Substitutions in a minibinder against a bacteriophage protein

The surface that this binder covered on its target, a bacteriophage protein or possibly one domain of it, was a stretch of strands flanked by loops. The strands offered leucine, isoleucine and tyrosine side chains beside a few charged ones, and the loops offered both greasy side chains and exposed backbone. The binder, 92 residues long, lay across this surface with strands and loops of its own.

Target sequence: MIEQAIKTALGTLSGLPVYPLLLPDPVQEGVTFQRISDPEMDNGLVRTGLIAGRFQISLYRLNDYTALVELDRAIWSAWRGIRQGEIAGYPVQYVERGGIQQSCVTLTSNQVQYRLVRDFIIYFSEGTS

Starting binder sequence: QRVRRLPHIVELRGERYVAVITPVDGAPLSPRGRLDMDDGRPLAAADPAELRPDDELDVTLMLMRDRRLSRKARSARATVAQLPAVVRELAQ

All structures and outcomes here were computed from predicted models of the interface, and none was measured. Each design was made from the current lead, initially the starting binder, and compared with it. Substituted residues always belong to the binder.

The first design carried Ala73→Tyr, in a loop where alanine had only grazed the target's Asn43 and Val46. The substitution was predicted to be neutral and was not kept. Tyrosine packed against the target's Leu45 and Val46, but the binder's Met62 lost contact with Asn43, so the gain and loss may have cancelled.

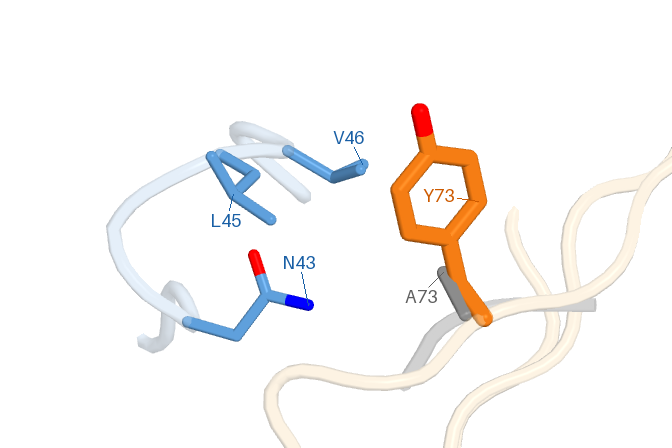
Ala73→Tyr beside the target's Asn43, Leu45 and Val46, with the old side chain gray, the new one orange and target residues blue. In every panel, a dashed line is a polar contact in that particular model; only those that persist from model to model count as bonds in the text.

Arg67→Gln and Leu69→Phe came together. Arg67 had formed a salt bridge with the target's Glu96 and packed on Ile121, close to the like charge of Arg54. Leu69 had rested on the target's Met41, Asp42 and Asn43. This design underperformed in silico and could not be placed confidently on the target. Losing the salt bridge or fitting a rigid ring against the loop could each have been responsible.

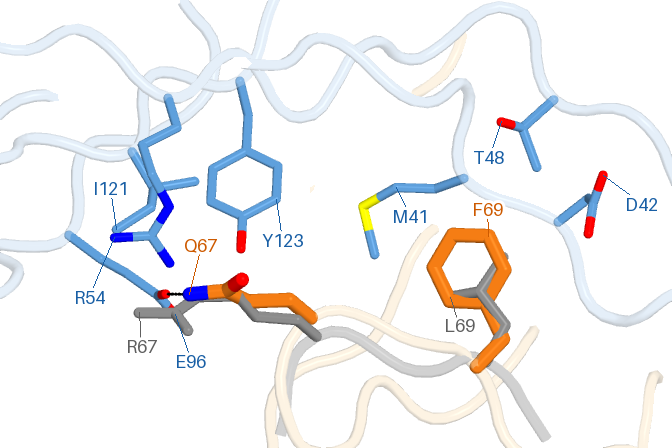
Arg67→Gln and Leu69→Phe, with target residues including Met41, Arg54, Glu96 and Ile121.

The next design paired Arg4→Met with Val20→Gln. Arg4 had made no lasting target contact, while Val20, in the second strand, had packed on the target's Thr48. The modelled interaction got weaker, and no reliable pose emerged. Replacing a compact, strand-favoring valine with a flexible polar residue was the likelier cause, though it was not tested alone.

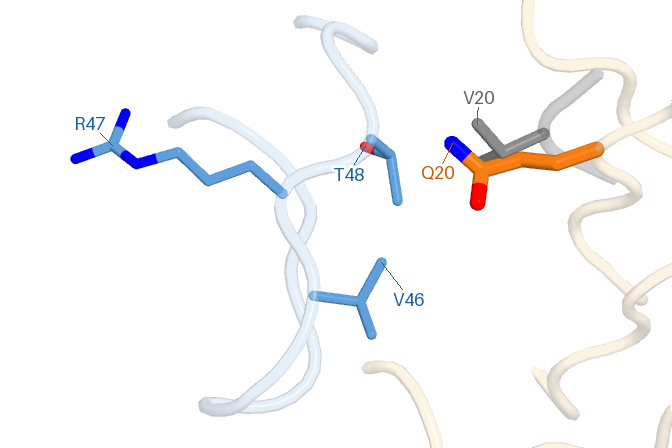
Val20→Gln beside the target's Val46, Arg47 and Thr48.

Pro7→Tyr altered a first-strand residue that had nestled against the target's Thr48, Gly49, Leu50 and Ser125. It was predicted to be deleterious. The binder's placement became uncertain, perhaps because a site that suited proline's small ring had no room for tyrosine.

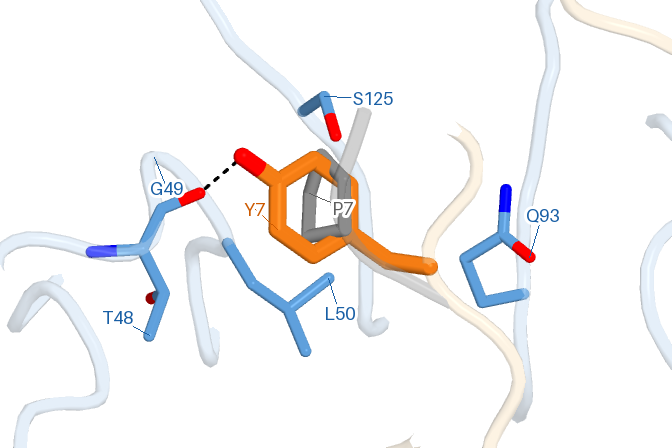
Pro7→Tyr among the target's Thr48, Gly49, Leu50, Gln93 and Ser125.

Arg34→Lys was combined with Met64→Arg. Arg34 had just brushed the target's Gln84, and Met64, in the third strand, had packed on the target's Met41 and Tyr123. The modelled interaction got much weaker, leaving no trustworthy pose. Lysine preserved the charge at a marginal contact, so suspicion fell mainly on the new charge at 64, which would be costly to bury against nonpolar surface.

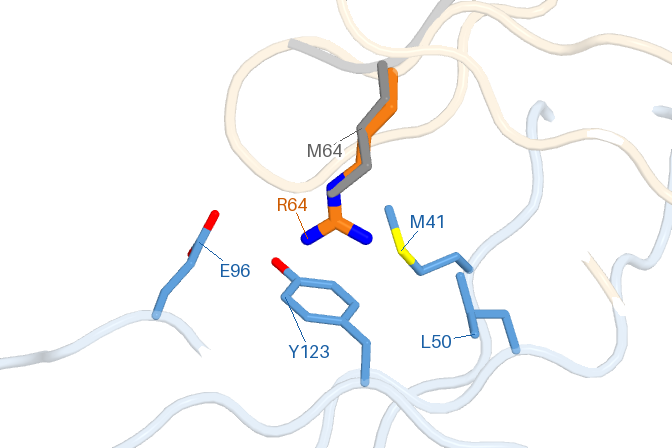
Met64→Arg, laid onto the earlier design's pose, near the target's Met41, Leu50, Glu96 and Tyr123.

Arg71→Lys changed a loop residue whose backbone had hydrogen-bonded to the target's Asn43. The design performed about as well as the current lead in silico and did not replace it. Lysine made the same bond, as might be expected when a contact uses main-chain atoms.

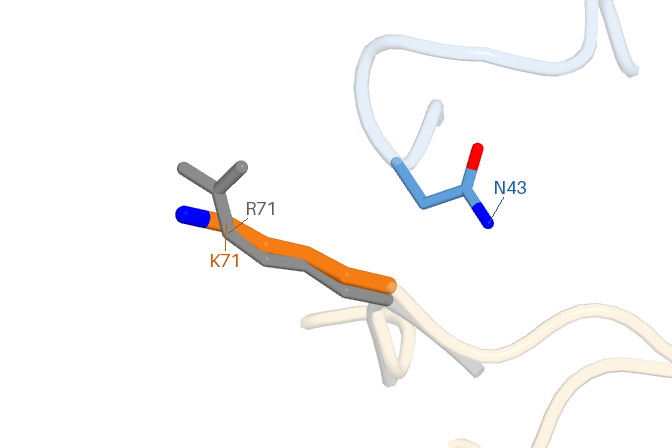
Arg71→Lys beside the target's Asn43.

With Ile9→Gln, attention returned to the first strand. Isoleucine had packed on the target's Leu50, Gln93 and Tyr123, while its backbone hydrogen-bonded to Gln84 and Gln93. The design underperformed in silico and had no dependable pose. Glutamine could in principle make the same backbone bonds, so the loss probably came from removing a branched, hydrophobic side chain that held the strand in place.

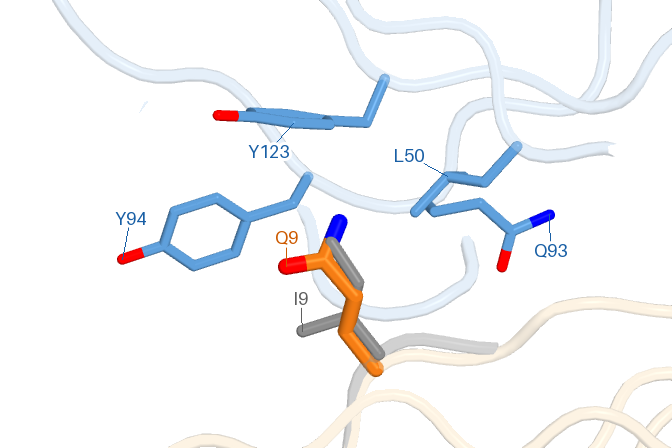
Ile9→Gln with the target's Leu50, Gln93, Tyr94 and Tyr123.

Another design joined Arg5→Tyr to Leu69→Phe. Arg5 had donated a hydrogen bond to the backbone of the target's Arg47, and Leu69 had lain along the target loop from Met41 to Asn43. The pair was predicted to be strongly deleterious, and its binding mode was unresolved. Phe69 had now appeared in two weaker designs, which suggested a poor fit, although a second substitution accompanied it each time.

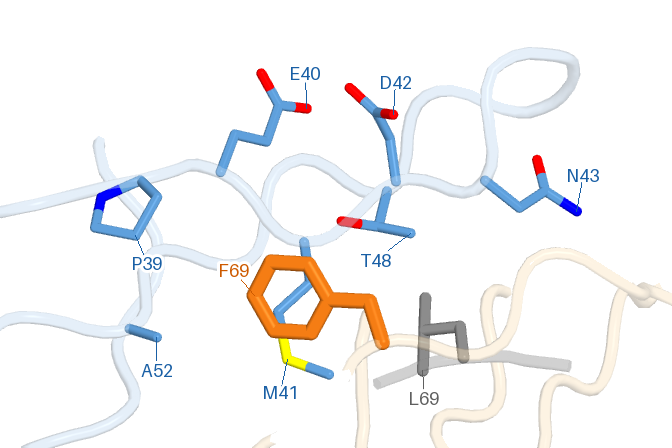
Leu69→Phe, with target residues including Met41, Asp42, Asn43 and Thr48.

Arg4→Tyr and Ile9→Ser replaced, respectively, a residue with no steady partner and the one that had packed on the target's Leu50, Gln93 and Tyr123. In silico, this design underperformed by a wide margin, with no convincing placement. Serine is polar like glutamine and also much smaller, so it probably left the hydrophobic patch uncovered. A contribution from Tyr4 could not be excluded.

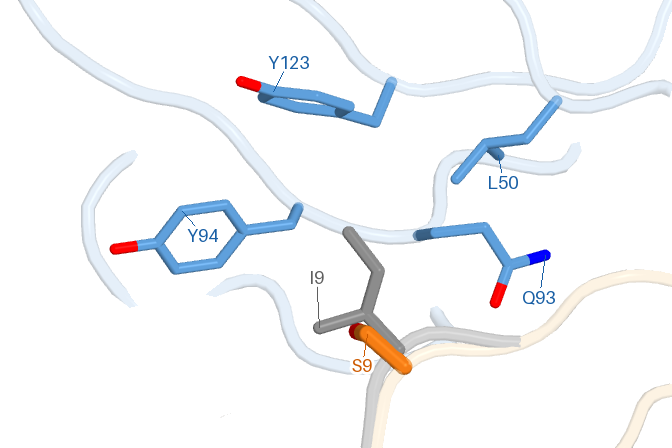
Ile9→Ser with the target's Leu50, Gln93, Tyr94 and Tyr123.

Val18→Arg was tried with Ala44→Ser. Val18 had packed on the target's Thr48 and Leu50 from the second strand, and Ala44 had hydrogen-bonded to the target's Gln84 through its backbone. The modelled interaction got far weaker, and the complex could not be predicted with confidence. Serine could have kept a backbone bond, which made a long, charged arginine in valine's small site the more plausible cause.

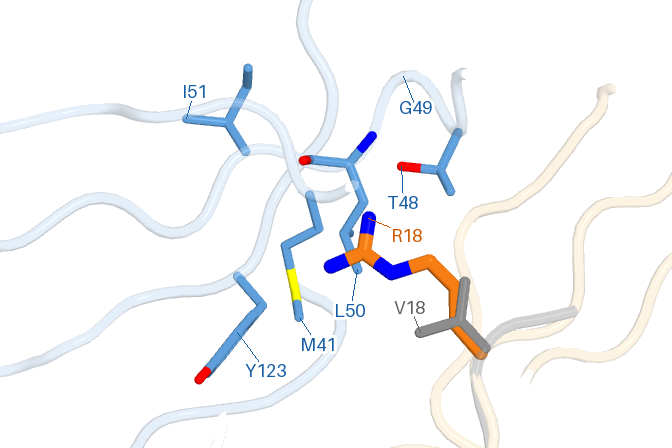
Val18→Arg, laid onto the earlier design's pose, with target residues including Thr48, Leu50 and Tyr123.

Arg16→Thr and Arg67→Met exchanged two arginines that had both formed salt bridges with the target's Glu96. Arg16 had also packed on the target's Tyr94, and Arg67 on Ile121. The combination was predicted to be deleterious and gave no settled pose. Methionine might have preserved some packing, but neither replacement could balance the charge of Glu96, which may explain the result.

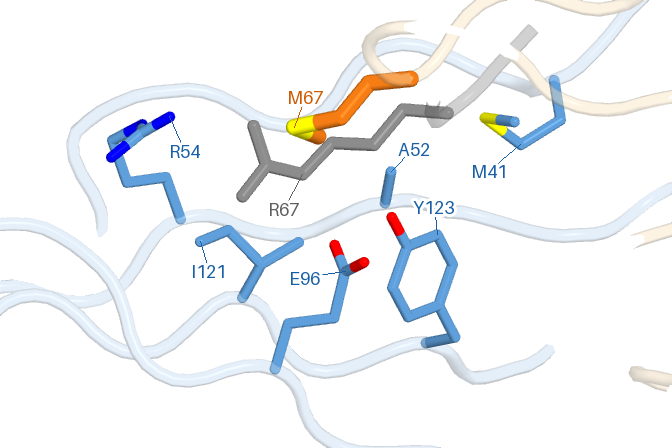
Arg67→Met, with target residues including Arg54, Glu96 and Ile121.

Arg5→Asn shortened the side chain that had reached the backbone of the target's Arg47. The modelled interaction stayed about the same, and the current lead was retained. Asparagine only skimmed the target's Thr48. Elsewhere, the binder's Glu11 gained a hydrogen bond to the target's Tyr94, while Ile9 lost its contacts with Gln93 and Leu43 its backbone bond to Gln84. The bond to Arg47 therefore seemed dispensable.

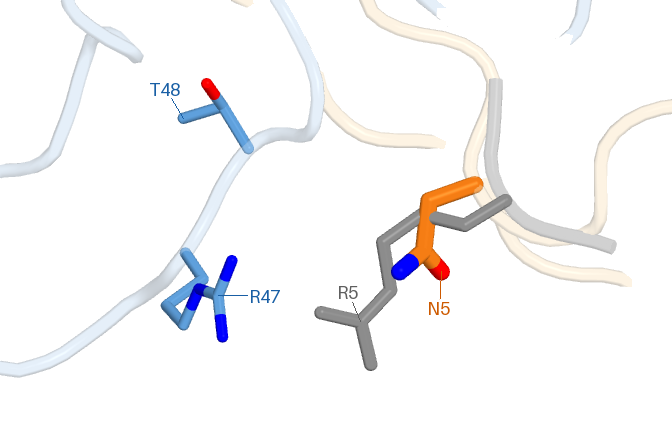
Arg5→Asn beside the target's Arg47 and Thr48.

Leu69→Ala, made alone, trimmed the side chain that had covered the target's Met41, Asp42 and Asn43. The design underperformed in silico, and its position on the target was uncertain. Alanine removes most of leucine's nonpolar surface, so this was fairly direct evidence that the packing here mattered.

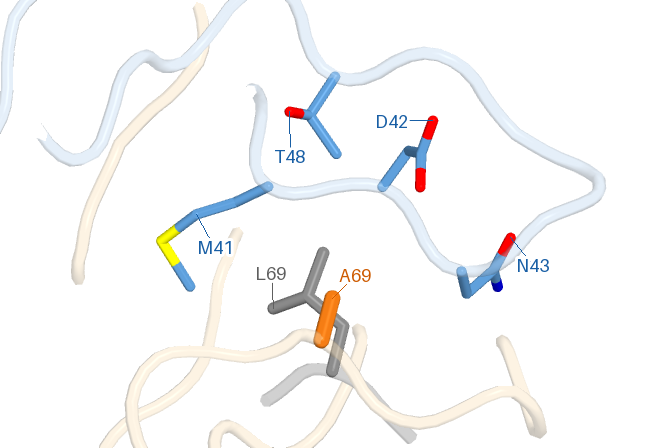
Leu69→Ala with the target's Met41, Asp42, Asn43 and Thr48.

Leu43→Ser was then paired with Leu69→His. The binder's Leu43 had made a backbone hydrogen bond to the target's Gln84, and Leu69 had packed on Met41 and its neighbors. The modelled interaction got weaker. Neither new residue held a steady target contact. The binder's Arg34 and Thr60 gained packing on the target's Gln84 and Val46, respectively, but Pro42 left Arg83 and Gln84, and Ile9 lost its backbone bond to Gln93. Both substituted loops had apparently loosened, so neither substitution could be blamed alone.

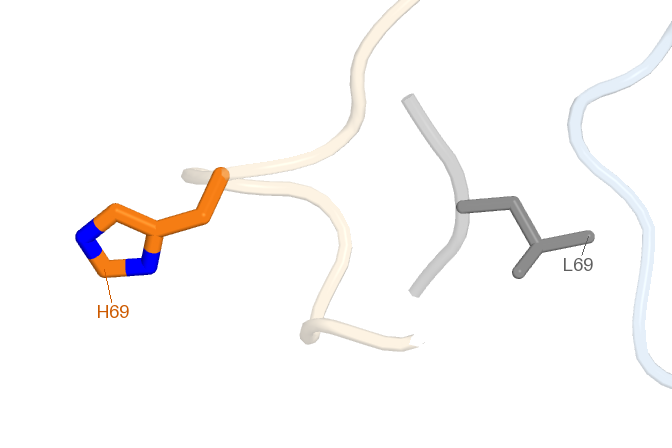
Leu69→His, with the old binder laid onto the new pose and no target residue near enough to draw.

Leu69→Pro placed a small ring where leucine had met the target's Met41, Asp42 and Asn43. It was predicted to be severely deleterious, with no credible pose. Besides giving up leucine's reach, proline restricts the backbone and may have bent the loop that let the binder's Ser70 and Arg71 bond to Asn43. That would account for a larger loss than with alanine.

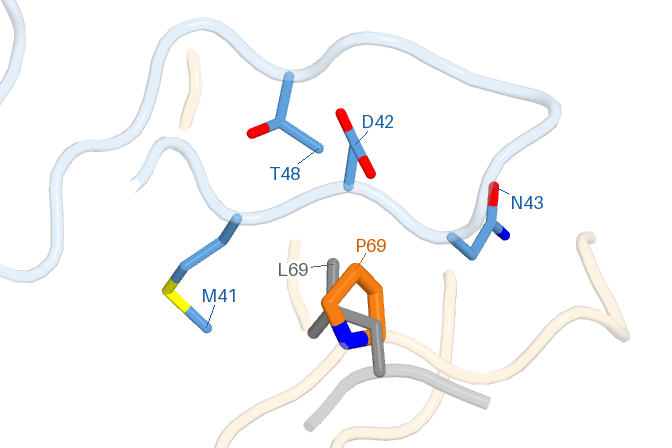
Leu69→Pro with the target's Met41, Asp42, Asn43 and Thr48.

Arg32→His came with Ala73→Val. Arg32 had hydrogen-bonded to the backbone of the target's Gly89 and packed on Pro91, while Ala73 had lightly touched the target's Asn43 and Val46. This design outperformed the current lead in silico by a wide margin, and both substitutions were carried forward. His32 stayed on Pro91 and hydrogen-bonded to the target's Glu86, and Val73 packed on Leu45 and Val46. The binder's His8 and Leu35 gained hydrogen bonds to the target's Gln84 as Pro42 and Leu43 lost their contacts in that region, and Arg5 settled on Thr48. Histidine may have reseated its loop, and valine may have covered the greasy pair more neatly than tyrosine had. Neither was tested alone, so the credit could not be divided.

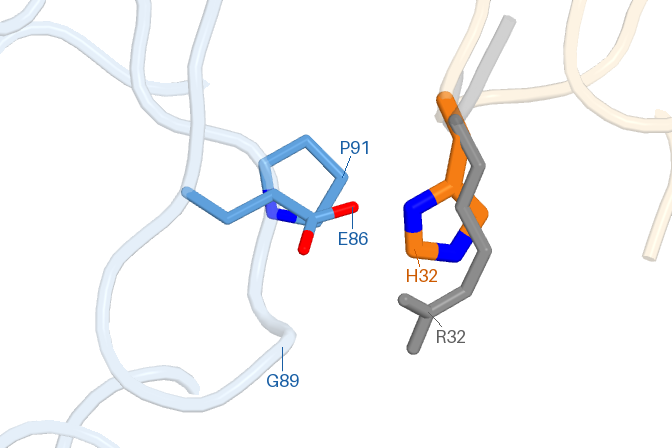
Arg32→His with the target's Glu86, Gly89 and Pro91.

His8→Leu altered a first-strand residue that, in the current lead, had packed on and hydrogen-bonded to the target's Gln84. The modelled interaction got stronger, and the substitution was kept. Leucine made only glancing contact with the target's Gln84 and Gln93, so the contacts did not explain the gain. It may have steadied the binder's own strand.

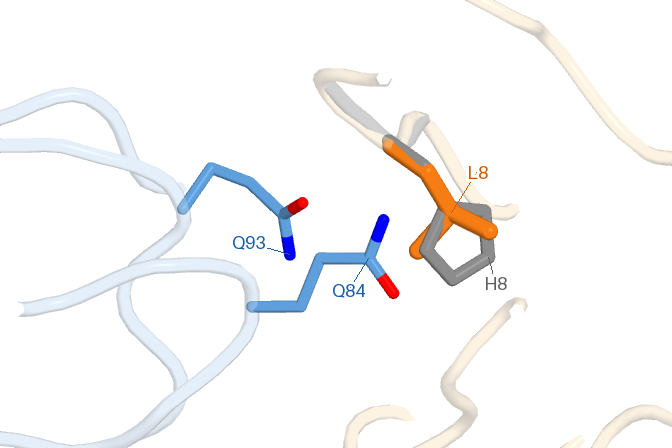
His8→Leu beside the target's Gln84 and Gln93.

That design was the best overall. Carrying His8→Leu, Arg32→His and Ala73→Val, it far outperformed the starting binder in silico, and its interface was predicted with confidence.

Final binder sequence: QRVRRLPLIVELRGERYVAVITPVDGAPLSPHGRLDMDDGRPLAAADPAELRPDDELDVTLMLMRDRRLSRKVRSARATVAQLPAVVRELAQ

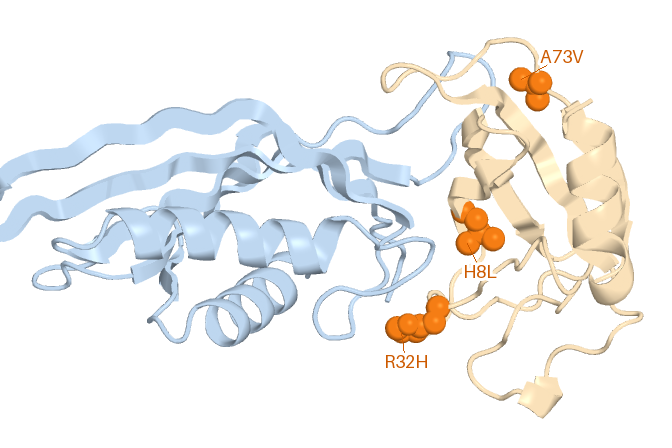
The whole final complex, with the target pale blue, the binder pale orange and side chains that differ from the start as orange spheres.

The predictions favored compact, nonpolar binder residues over the target's Thr48, Leu50 and Tyr123. Pro7 and Ile9 had the clearest support, with Val18, Val20 and Met64 implicated only through paired substitutions. Leucine at binder position 69, against the target's Met41 and Asn43, did better than every alternative tried. Near the target's Glu96, the models favored keeping Arg67, which formed the salt bridge in the final complex, and Arg16, which there contacted Tyr94.

At the edges, the predictions favored His32 against the target's Glu86 and Pro91 together with Val73 against Leu45 and Val46, and leucine at binder position 8. Binder positions 5 and 71 tolerated asparagine and lysine, respectively. The changes to avoid, by these predictions, were polar or charged side chains on the nonpolar contacts, a bulky ring at binder position 7, and a shortened side chain or proline at 69.